# A minibinder interface on a glyoxalase-family protein

A surface that mixes methionines and aromatic rings with exposed backbone and acidic side chains poses a chemical problem: a binder must cover the greasy parts without stranding polar groups away from water. The target here is a glyoxalase/fosfomycin resistance/dioxygenase domain-containing protein from Actinomycetes, and the binder has 66 residues.

Target sequence: MSKNLATYISLPGTTAEAFEHWHEVFGGELEIMRYGDMPAMEGMPFTPDPQSVAHVTLSLPGGELAGGDVMDEKEYPLRDTAYSLLYTLESTQEAESVIRKLVDGGGSVGMPFERAPWGGWYGQVFDRYGVMWAFSVDGEAPQA

Starting binder: MIRSYVEDGRLVLEVEDPKGKIRIVISLDDYSTVFVFDYPESPEDLDPYRVLRAFQRALHLAESQR

Co-folded model of the target and the binder:
């Protein structure tokens, strides 16, 4: 087993909705396993909500998001944290498109997407769940 | 204490809860799962939240084996 680092997001019953939104924005491959779709769970002492998400993955170029629903009354907020997800995209058109989708989906601009002092492009958007997304597009590649 | 390993095409996760121990065995072929609990009293002593979180952790680990 090789080392791997992934983002795992735990949500209070809204995991499917969130991952479907991100799939719509970013594309990729979405796989949702709900408890009602799972094969045999022998020995489980209670019946989980069949619509609740046991495990989800969104596989994107360059990375993966994973998650599942929690039953805990205490919510761990996605909003107002120090964390952000940085996604380096292939073109400014792609970045502008995903930013527009996040904003139209109920998000807001944090930093406008524009040319950065280091020569590339950078912007920051909060989505409808409060996740801080940062998008970068590299500047001109050095000649080989 | 948390321990995991793969054995005979199965992901095994063992979690020591303050009230007892949870063992989860997931077949990597089809994700069929067996739960074994070592708790001193009845199933009502199991916290559903902890069981489901352990299961989700085991599913995540099993997925990473692919």
């Amino acid at each position: 087993m090789s080392k791997n680092l992934a983002t795992y997001i735990s949500l209070p019953g809204t995991t499917a909705e969130a991952f479907e939104h991100w799939h719509e924005v970013f594309g990729g491959e979405l796989e949702i396993m709900r408890y009602g779709d799972m094969p045999a769970m022998e020995g489980m002492p209670f019946t989980p909500d069949p619509q609740s998400v046991a495990h989800v993955t969104l596989s994107l170029p360059g990375g993966e998001l994973a998650g599942g629903d929690v039953m805990d009354e205490k919510e761990y907020p996605l909003r107002d944290t120090a964390y952000s997800l940085l996604y380096t995209l292939e073109s400014t058109q792609e970045a502008e498109s995903v930013i527009r989708k996040l904003v139209d989906g109920g998000g807001s601009v944090g930093m406008p997407f524009e040319r950065a002092p280091w020569g590339g492009w950078y912007g920051q958007v909060f989505d409808r769940y409060g996740v801080m997304w940062a998008f970068s597009v590299d500047g001109e590649a050095p000649q080989a | 204490m948390i321990r995991s390993y793969v054995e005979d095409g199965r992901l095994v996760l063992e979690v020591e809860d303050p009230k007892g121990k949870i063992r989860i065995v997931i077949s990597l072929d089809d994700y069929s799962t067996v739960f074994v609990f070592d708790y001193p009293e009845s199933p009502e002593d199991l916290d559903p939240y902890r069981v489901l979180r352990a299961f989700q952790r085991a599913l995540h680990l099993a997925e990473s084996q692919r």

Every structure and outcome below is a computational prediction, and none comes from the bench. Each mutant is built on and compared with the current lead, initially the starting design.

## The pairing strand and the helix center

The binder meets the target through its fourth strand and its helix. The first mutant is S32V/F37N/F55Y. On the strand, S32 rests on target P39 and F37 on target P45; on the helix, F55 touches target Y35, M41 and M44. This variant is predicted to bind more weakly than the current lead. V32 only grazes the target, N37 makes no lasting contact, and Y55 loses target M44, although binder Y31 reaches target P39. Reduced nonpolar cover is a plausible cause.

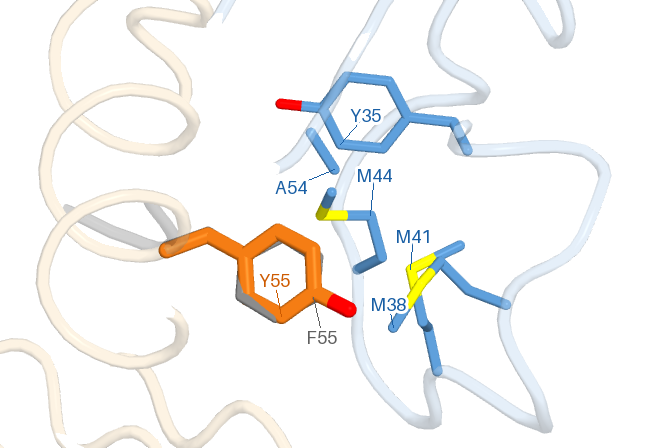
F55Y near target Y35, M41 and M44, with the old side chain gray, the new one orange and target residues blue. Dashes in these pictures mark polar contacts in a single prediction; the description keeps to bonds found in a majority of the models.

F37L/L52I/Q56K/L59Q alters that same phenylalanine and three helix positions. L52 lies against target Y35, F46, P48 and M71, and L59 against target M38, A54 and H55. Q56 hydrogen-bonds to target Y35 and to the backbone of target V53 and D69. With these swaps, predicted binding is greatly diminished. No reliable complex emerges, so the cause is uncertain, but lysine cannot both donate and accept hydrogen bonds as glutamine does.

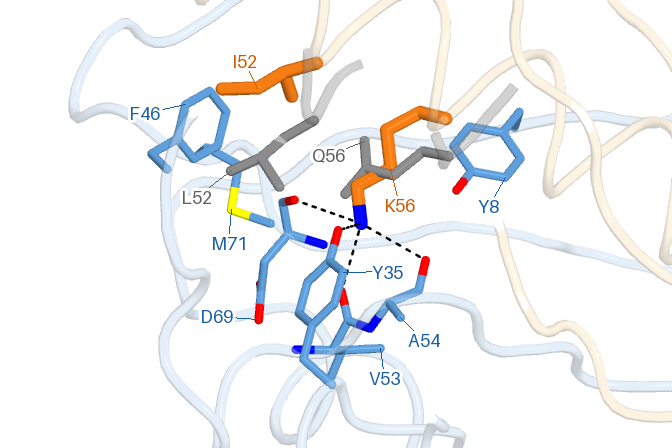
Q56K and L52I, with target Y35, F46, V53 and D69.

R53W/Q56Y places aromatic rings at helix residue R53, which has no persistent contact, and at the hydrogen-bonding Q56. Bearing them, the binder is predicted to bind much less strongly. Its position becomes uncertain; tyrosine may be too bulky for the space the amide occupies.

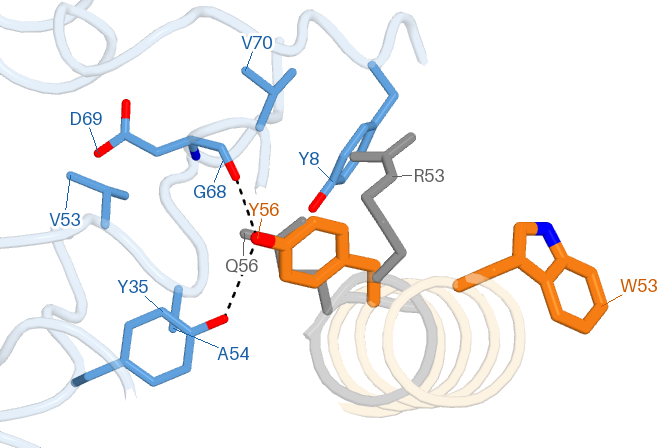
Q56Y and R53W, with target Y35, V53 and D69.

Q56H/Q65R changes Q56 along with Q65, which brushes target M1 from the helix end. This mutant is expected to show far weaker binding than the current lead, and it has no dependable placement. Histidine can donate and accept, but its rigid ring probably cannot reach the same partners.

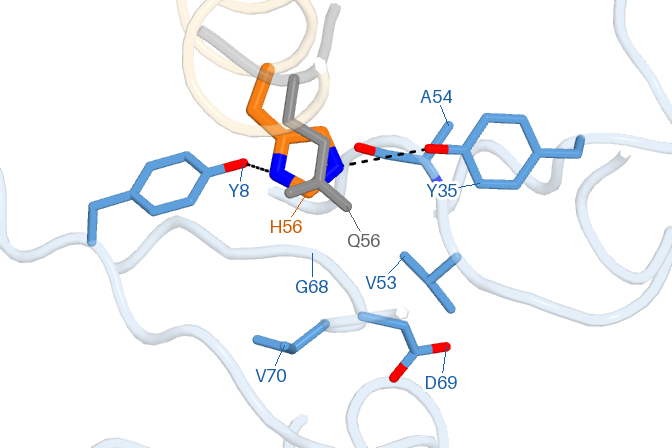
Q56H beside target Y35, V53 and D69.

## Along the helix face

R53E/L59V reverses the charge of R53 and shortens the leucine lying on target M38, A54 and H55. Modelled binding appears diminished, and the complex is poorly defined. Valine has less reach and suits helices less well, while the new glutamate may be unwelcome near the target's acidic loop.

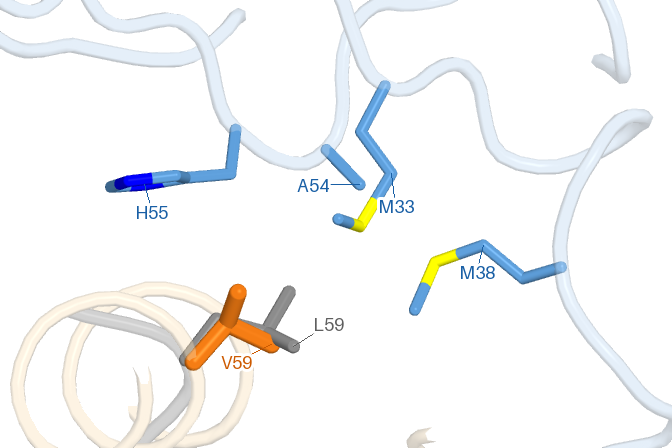
L59V with target M38, A54 and H55.

V51Y/Q56F/H60Q replaces V51, which touches target F46, the amide of Q56, and H60, which lies on target Y8 and H55. The binder is computed to hold the target much less strongly. No trustworthy arrangement is available to inspect, but a phenyl ring can supply none of the glutamine's hydrogen bonds.

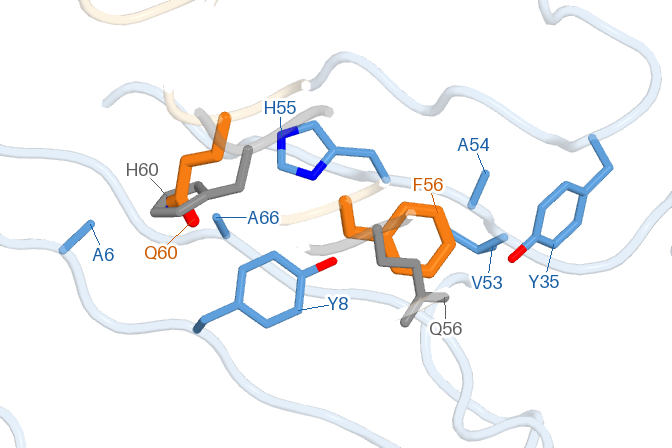
Q56F and H60Q, with target Y8, Y35 and H55.

P48F/L59A enlarges the proline that meets target F46 at the helix start and trims L59 to a methyl group. The variant is expected to bind far more weakly than the current lead. The model cannot settle on a complex; a gap over target M38 and A54, or crowding at binder position 48, could be responsible.

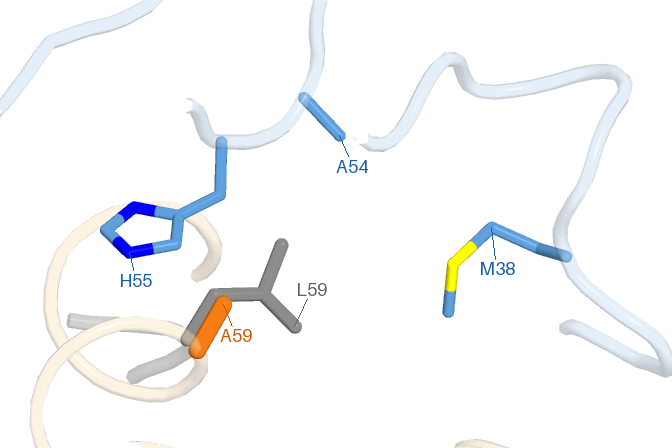
L59A with target M38, A54 and H55.

Y49K/F55Y exchanges the tyrosine lying on target V70 and D72 for lysine, and adds a hydroxyl to the ring among target Y35, M41 and M44. Predicted binding is enhanced, and this mutant becomes the current lead. K49 rests on target M71 and forms a salt bridge with target E73, while Y55 keeps the old ring's partners. Charge complementarity with the acidic loop is a likely explanation. F55Y also featured in the weaker first mutant, so its own contribution is unclear.

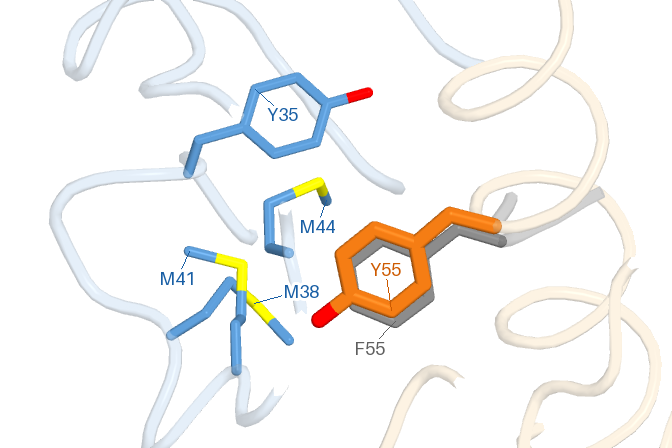
F55Y among target Y35, M38, M41 and M44.

## The helix end and the strand backbone

V34Y/E63A changes strand residue V34, which touches target E42, and helix residue E63, which lies on target M33 and H55 close to the like-charged target E31. Bearing these swaps, the binder is predicted to bind with essentially unchanged strength, and neither is kept. Y34 still meets target E42, whereas A63 only skims target H55. Relief of repulsion may be offset by lost packing.

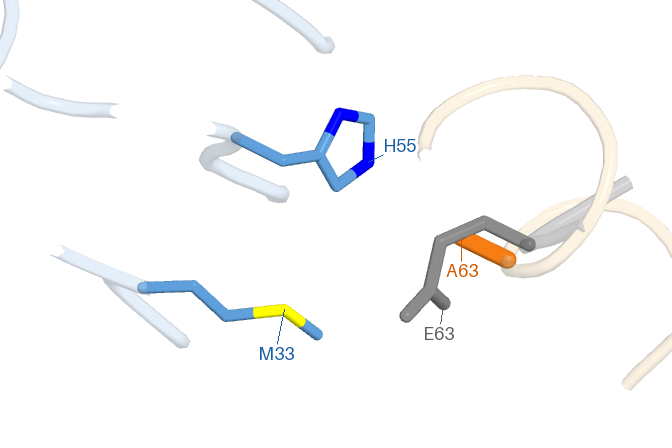
E63A near target M33 and H55.

R53E/Y55R/E63R makes E63 positive and alters two other helix residues. In the current lead, R53 touches target M71 and pairs with target D72, and Y55 sits among target Y35, M41 and M44. Far weaker binding is expected, and no credible complex forms. Opposing an aspartate with glutamate and putting a charge among methionines could both outweigh any attraction to target E31.

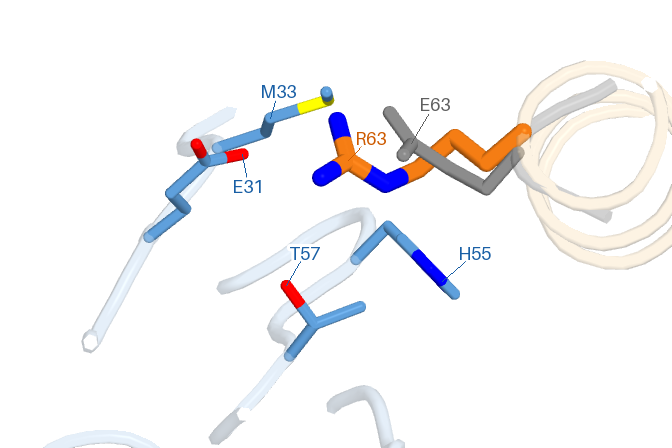
E63R, with the variant laid onto the earlier design's pose, near target E31, M33 and H55.

Y31P/T33P/F37E/D45N mostly concerns the strand. Y31 covers target M33 and P39, T33 pairs backbone to backbone with target A40 and E42, and F37 meets target P45; loop residue D45 has no regular partner. Modelled binding is sharply diminished, leaving the binder's placement in doubt. Proline lacks a backbone NH and distorts strands, so the pairing probably fails.

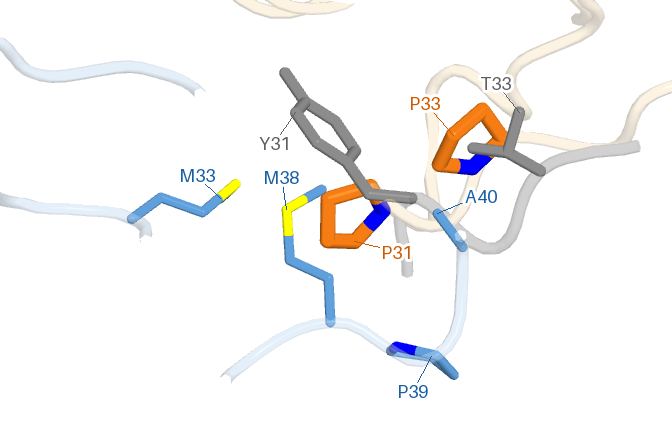
T33P and Y31P, with target M33, M38, P39 and A40.

## Around the target's Y35 and Y8

P43I/R53N/Q56D changes P43, a loop residue without steady contacts, together with the salt-bridging R53 and the hydrogen-bonding Q56. The binder is predicted to bind much less strongly. I43 remains unengaged, N53 barely reaches the acidic loop, and D56 bonds to target Y8 in place of glutamine's partners. Aspartate is shorter and cannot donate to backbone carbonyls, which may explain the lost network.

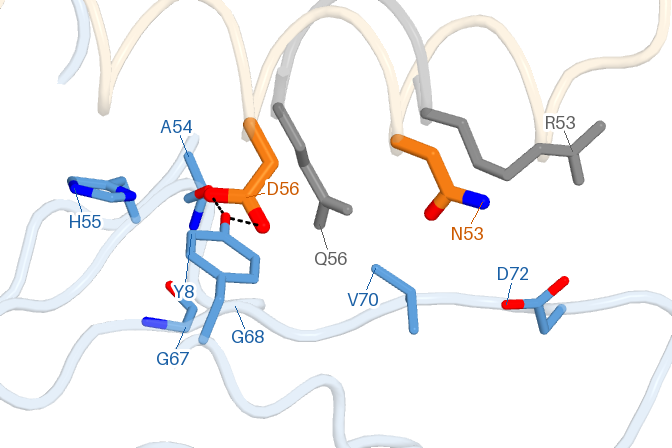
Q56D and R53N, with target Y8, V70 and D72.

Y31L/L52N/H60Y replaces Y31 over target M33 and P39, L52 against target Y35, F46, P48 and M71, and H60 on target Y8 and H55. This variant is predicted to bind more strongly than the current lead, and all three swaps carry forward. L31 adds target M38, and Y60 lies on target Y8 and A66. N52 hydrogen-bonds to target Y35 and the backbone of target D69 while retaining target M71. The amide seems to satisfy polar groups that leucine could not, though the gain belongs to the trio.

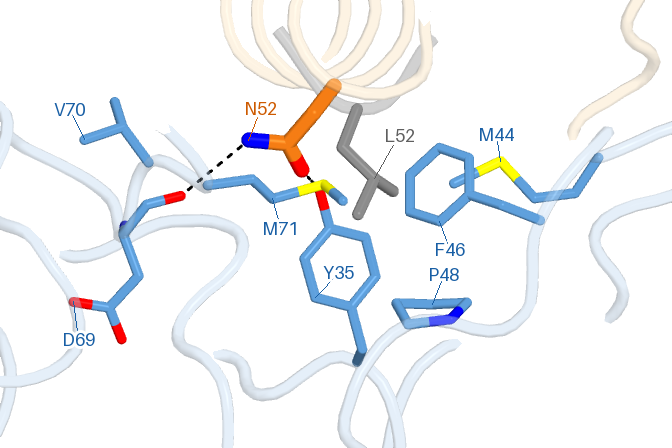
L52N with target Y35, F46, D69 and M71.

S4L/V6A/F35H/Q56R combines two first-strand positions lacking steady contacts with Q56 and F35. The latter packs against target M41, G43 and M44, and its backbone pairs with target E42. In the prediction, binding appears greatly diminished. H35 loses its contacts and strand pairing frays. R56 lies along target G68 to V70, keeping the backbone bond to target D69 but not those to target Y35 and V53. Both losses probably contribute.

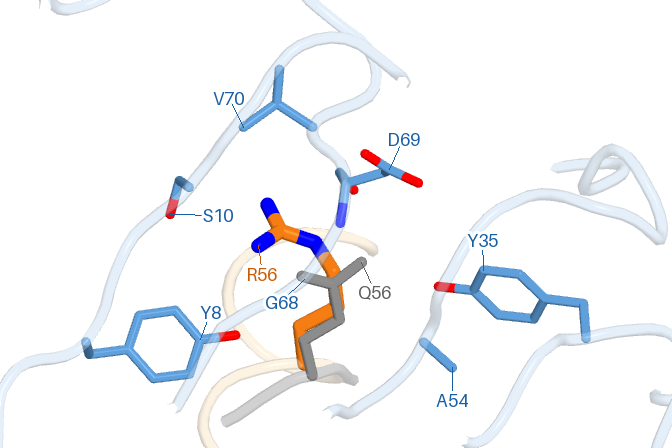
Q56R with target Y35, G68, D69 and V70.

L31F/N52D enlarges the leucine on target M33, M38 and P39 and acidifies the asparagine bonded to target Y35 and D69. The binder is expected to bind less strongly. F31 gives up target P39. D52 keeps target Y35 but loses the backbone bond to target D69, and binder Q56 loses its bond to target V53. This suggests that position 52 benefits from a donor, which aspartate lacks.

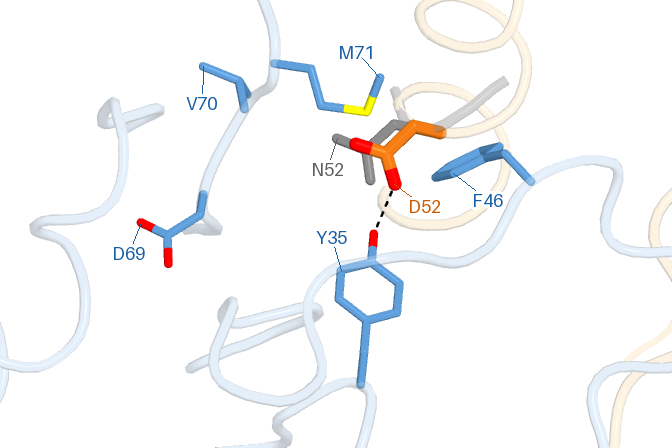
N52D with target Y35, F46, D69 and M71.

L31I/Y55V/Y60S reshapes L31 and removes two rings: Y55, now on target Y35 and M41, and Y60, on target Y8 and A66. Predicted binding is far weaker than that of the current lead. I31 retains only target M33, V55 only target Y35, and S60 hardly meets the target. Backbone pairing shifts from binder T33 to V34, perhaps because smaller side chains let the strand slip.

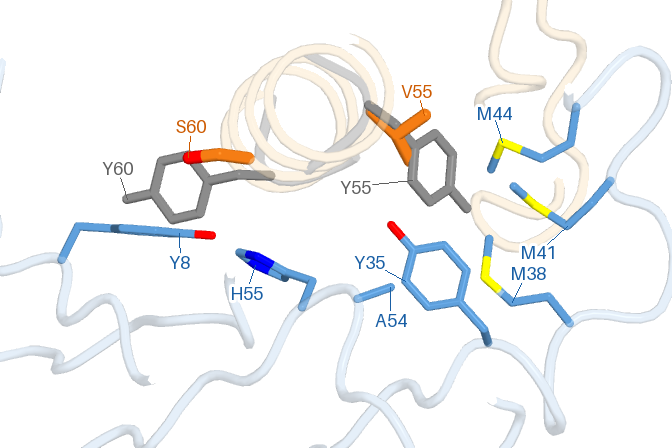
Y60S and Y55V, with target Y8, Y35, M41 and H55.

## The interface rim

S4D/D45N/E63V/S64R changes S4, D45 and the helix residue S64, none with a lasting contact, plus E63, which lies on target M33 and H55 near target E31. With these swaps, computed binding is enhanced, and all are retained. V63 keeps the packing without the repulsion, plausibly an advantage over both glutamate and alanine. R64 hydrogen-bonds to target N4, D4 brushes target M1, and N45 stays uninvolved. Binder L61 also reaches target M1, so several changes may share the credit.

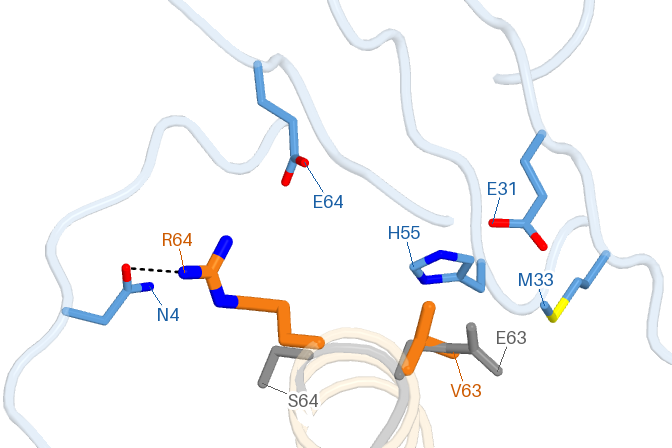
E63V and S64R, with target N4, E31, M33 and H55.

## What the target asks of a binder

The best design carries S4D/Y31L/D45N/Y49K/L52N/F55Y/H60Y/E63V/S64R. It has a confidently modelled interface and is predicted to bind far more strongly than the starting design.

Final binder: MIRDYVEDGRLVLEVEDPKGKIRIVISLDDLSTVFVFDYPESPENLDPKRVNRAYQRALYLAVRQR

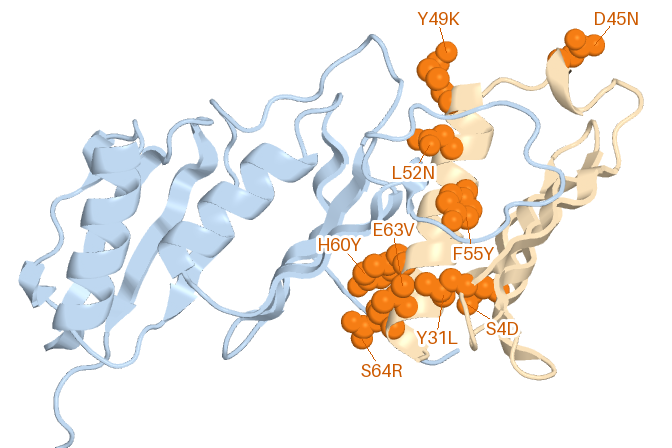
The whole final complex, with the target pale blue, the binder pale orange and side chains that differ from the start as orange spheres.

Because swaps came in groups, preferences at single positions remain inferences. The predictions favor a polar center, with binder Q56 and N52 offering neutral amides to target Y35 and nearby backbone. Every mutant replacing Q56 has much weaker predicted binding. They also favor an intact strand, with binder T33 and F35 pairing to target A40 and E42, and binder F35 and F37 covering target M41, M44 and P45.

Around this center, the modelled interface prefers leucine at binder positions 31 and 59, aromatic rings at 55 and 60, and a small hydrophobic side chain at 63. Positive residues at 49 and 53 suit the target's acidic loop, and arginine at 64 can reach target N4. The predictions disfavor proline in the pairing strand, acids at 52, 53 or 56, charge at 55, and shrinking the side chains that cover the target's methionines.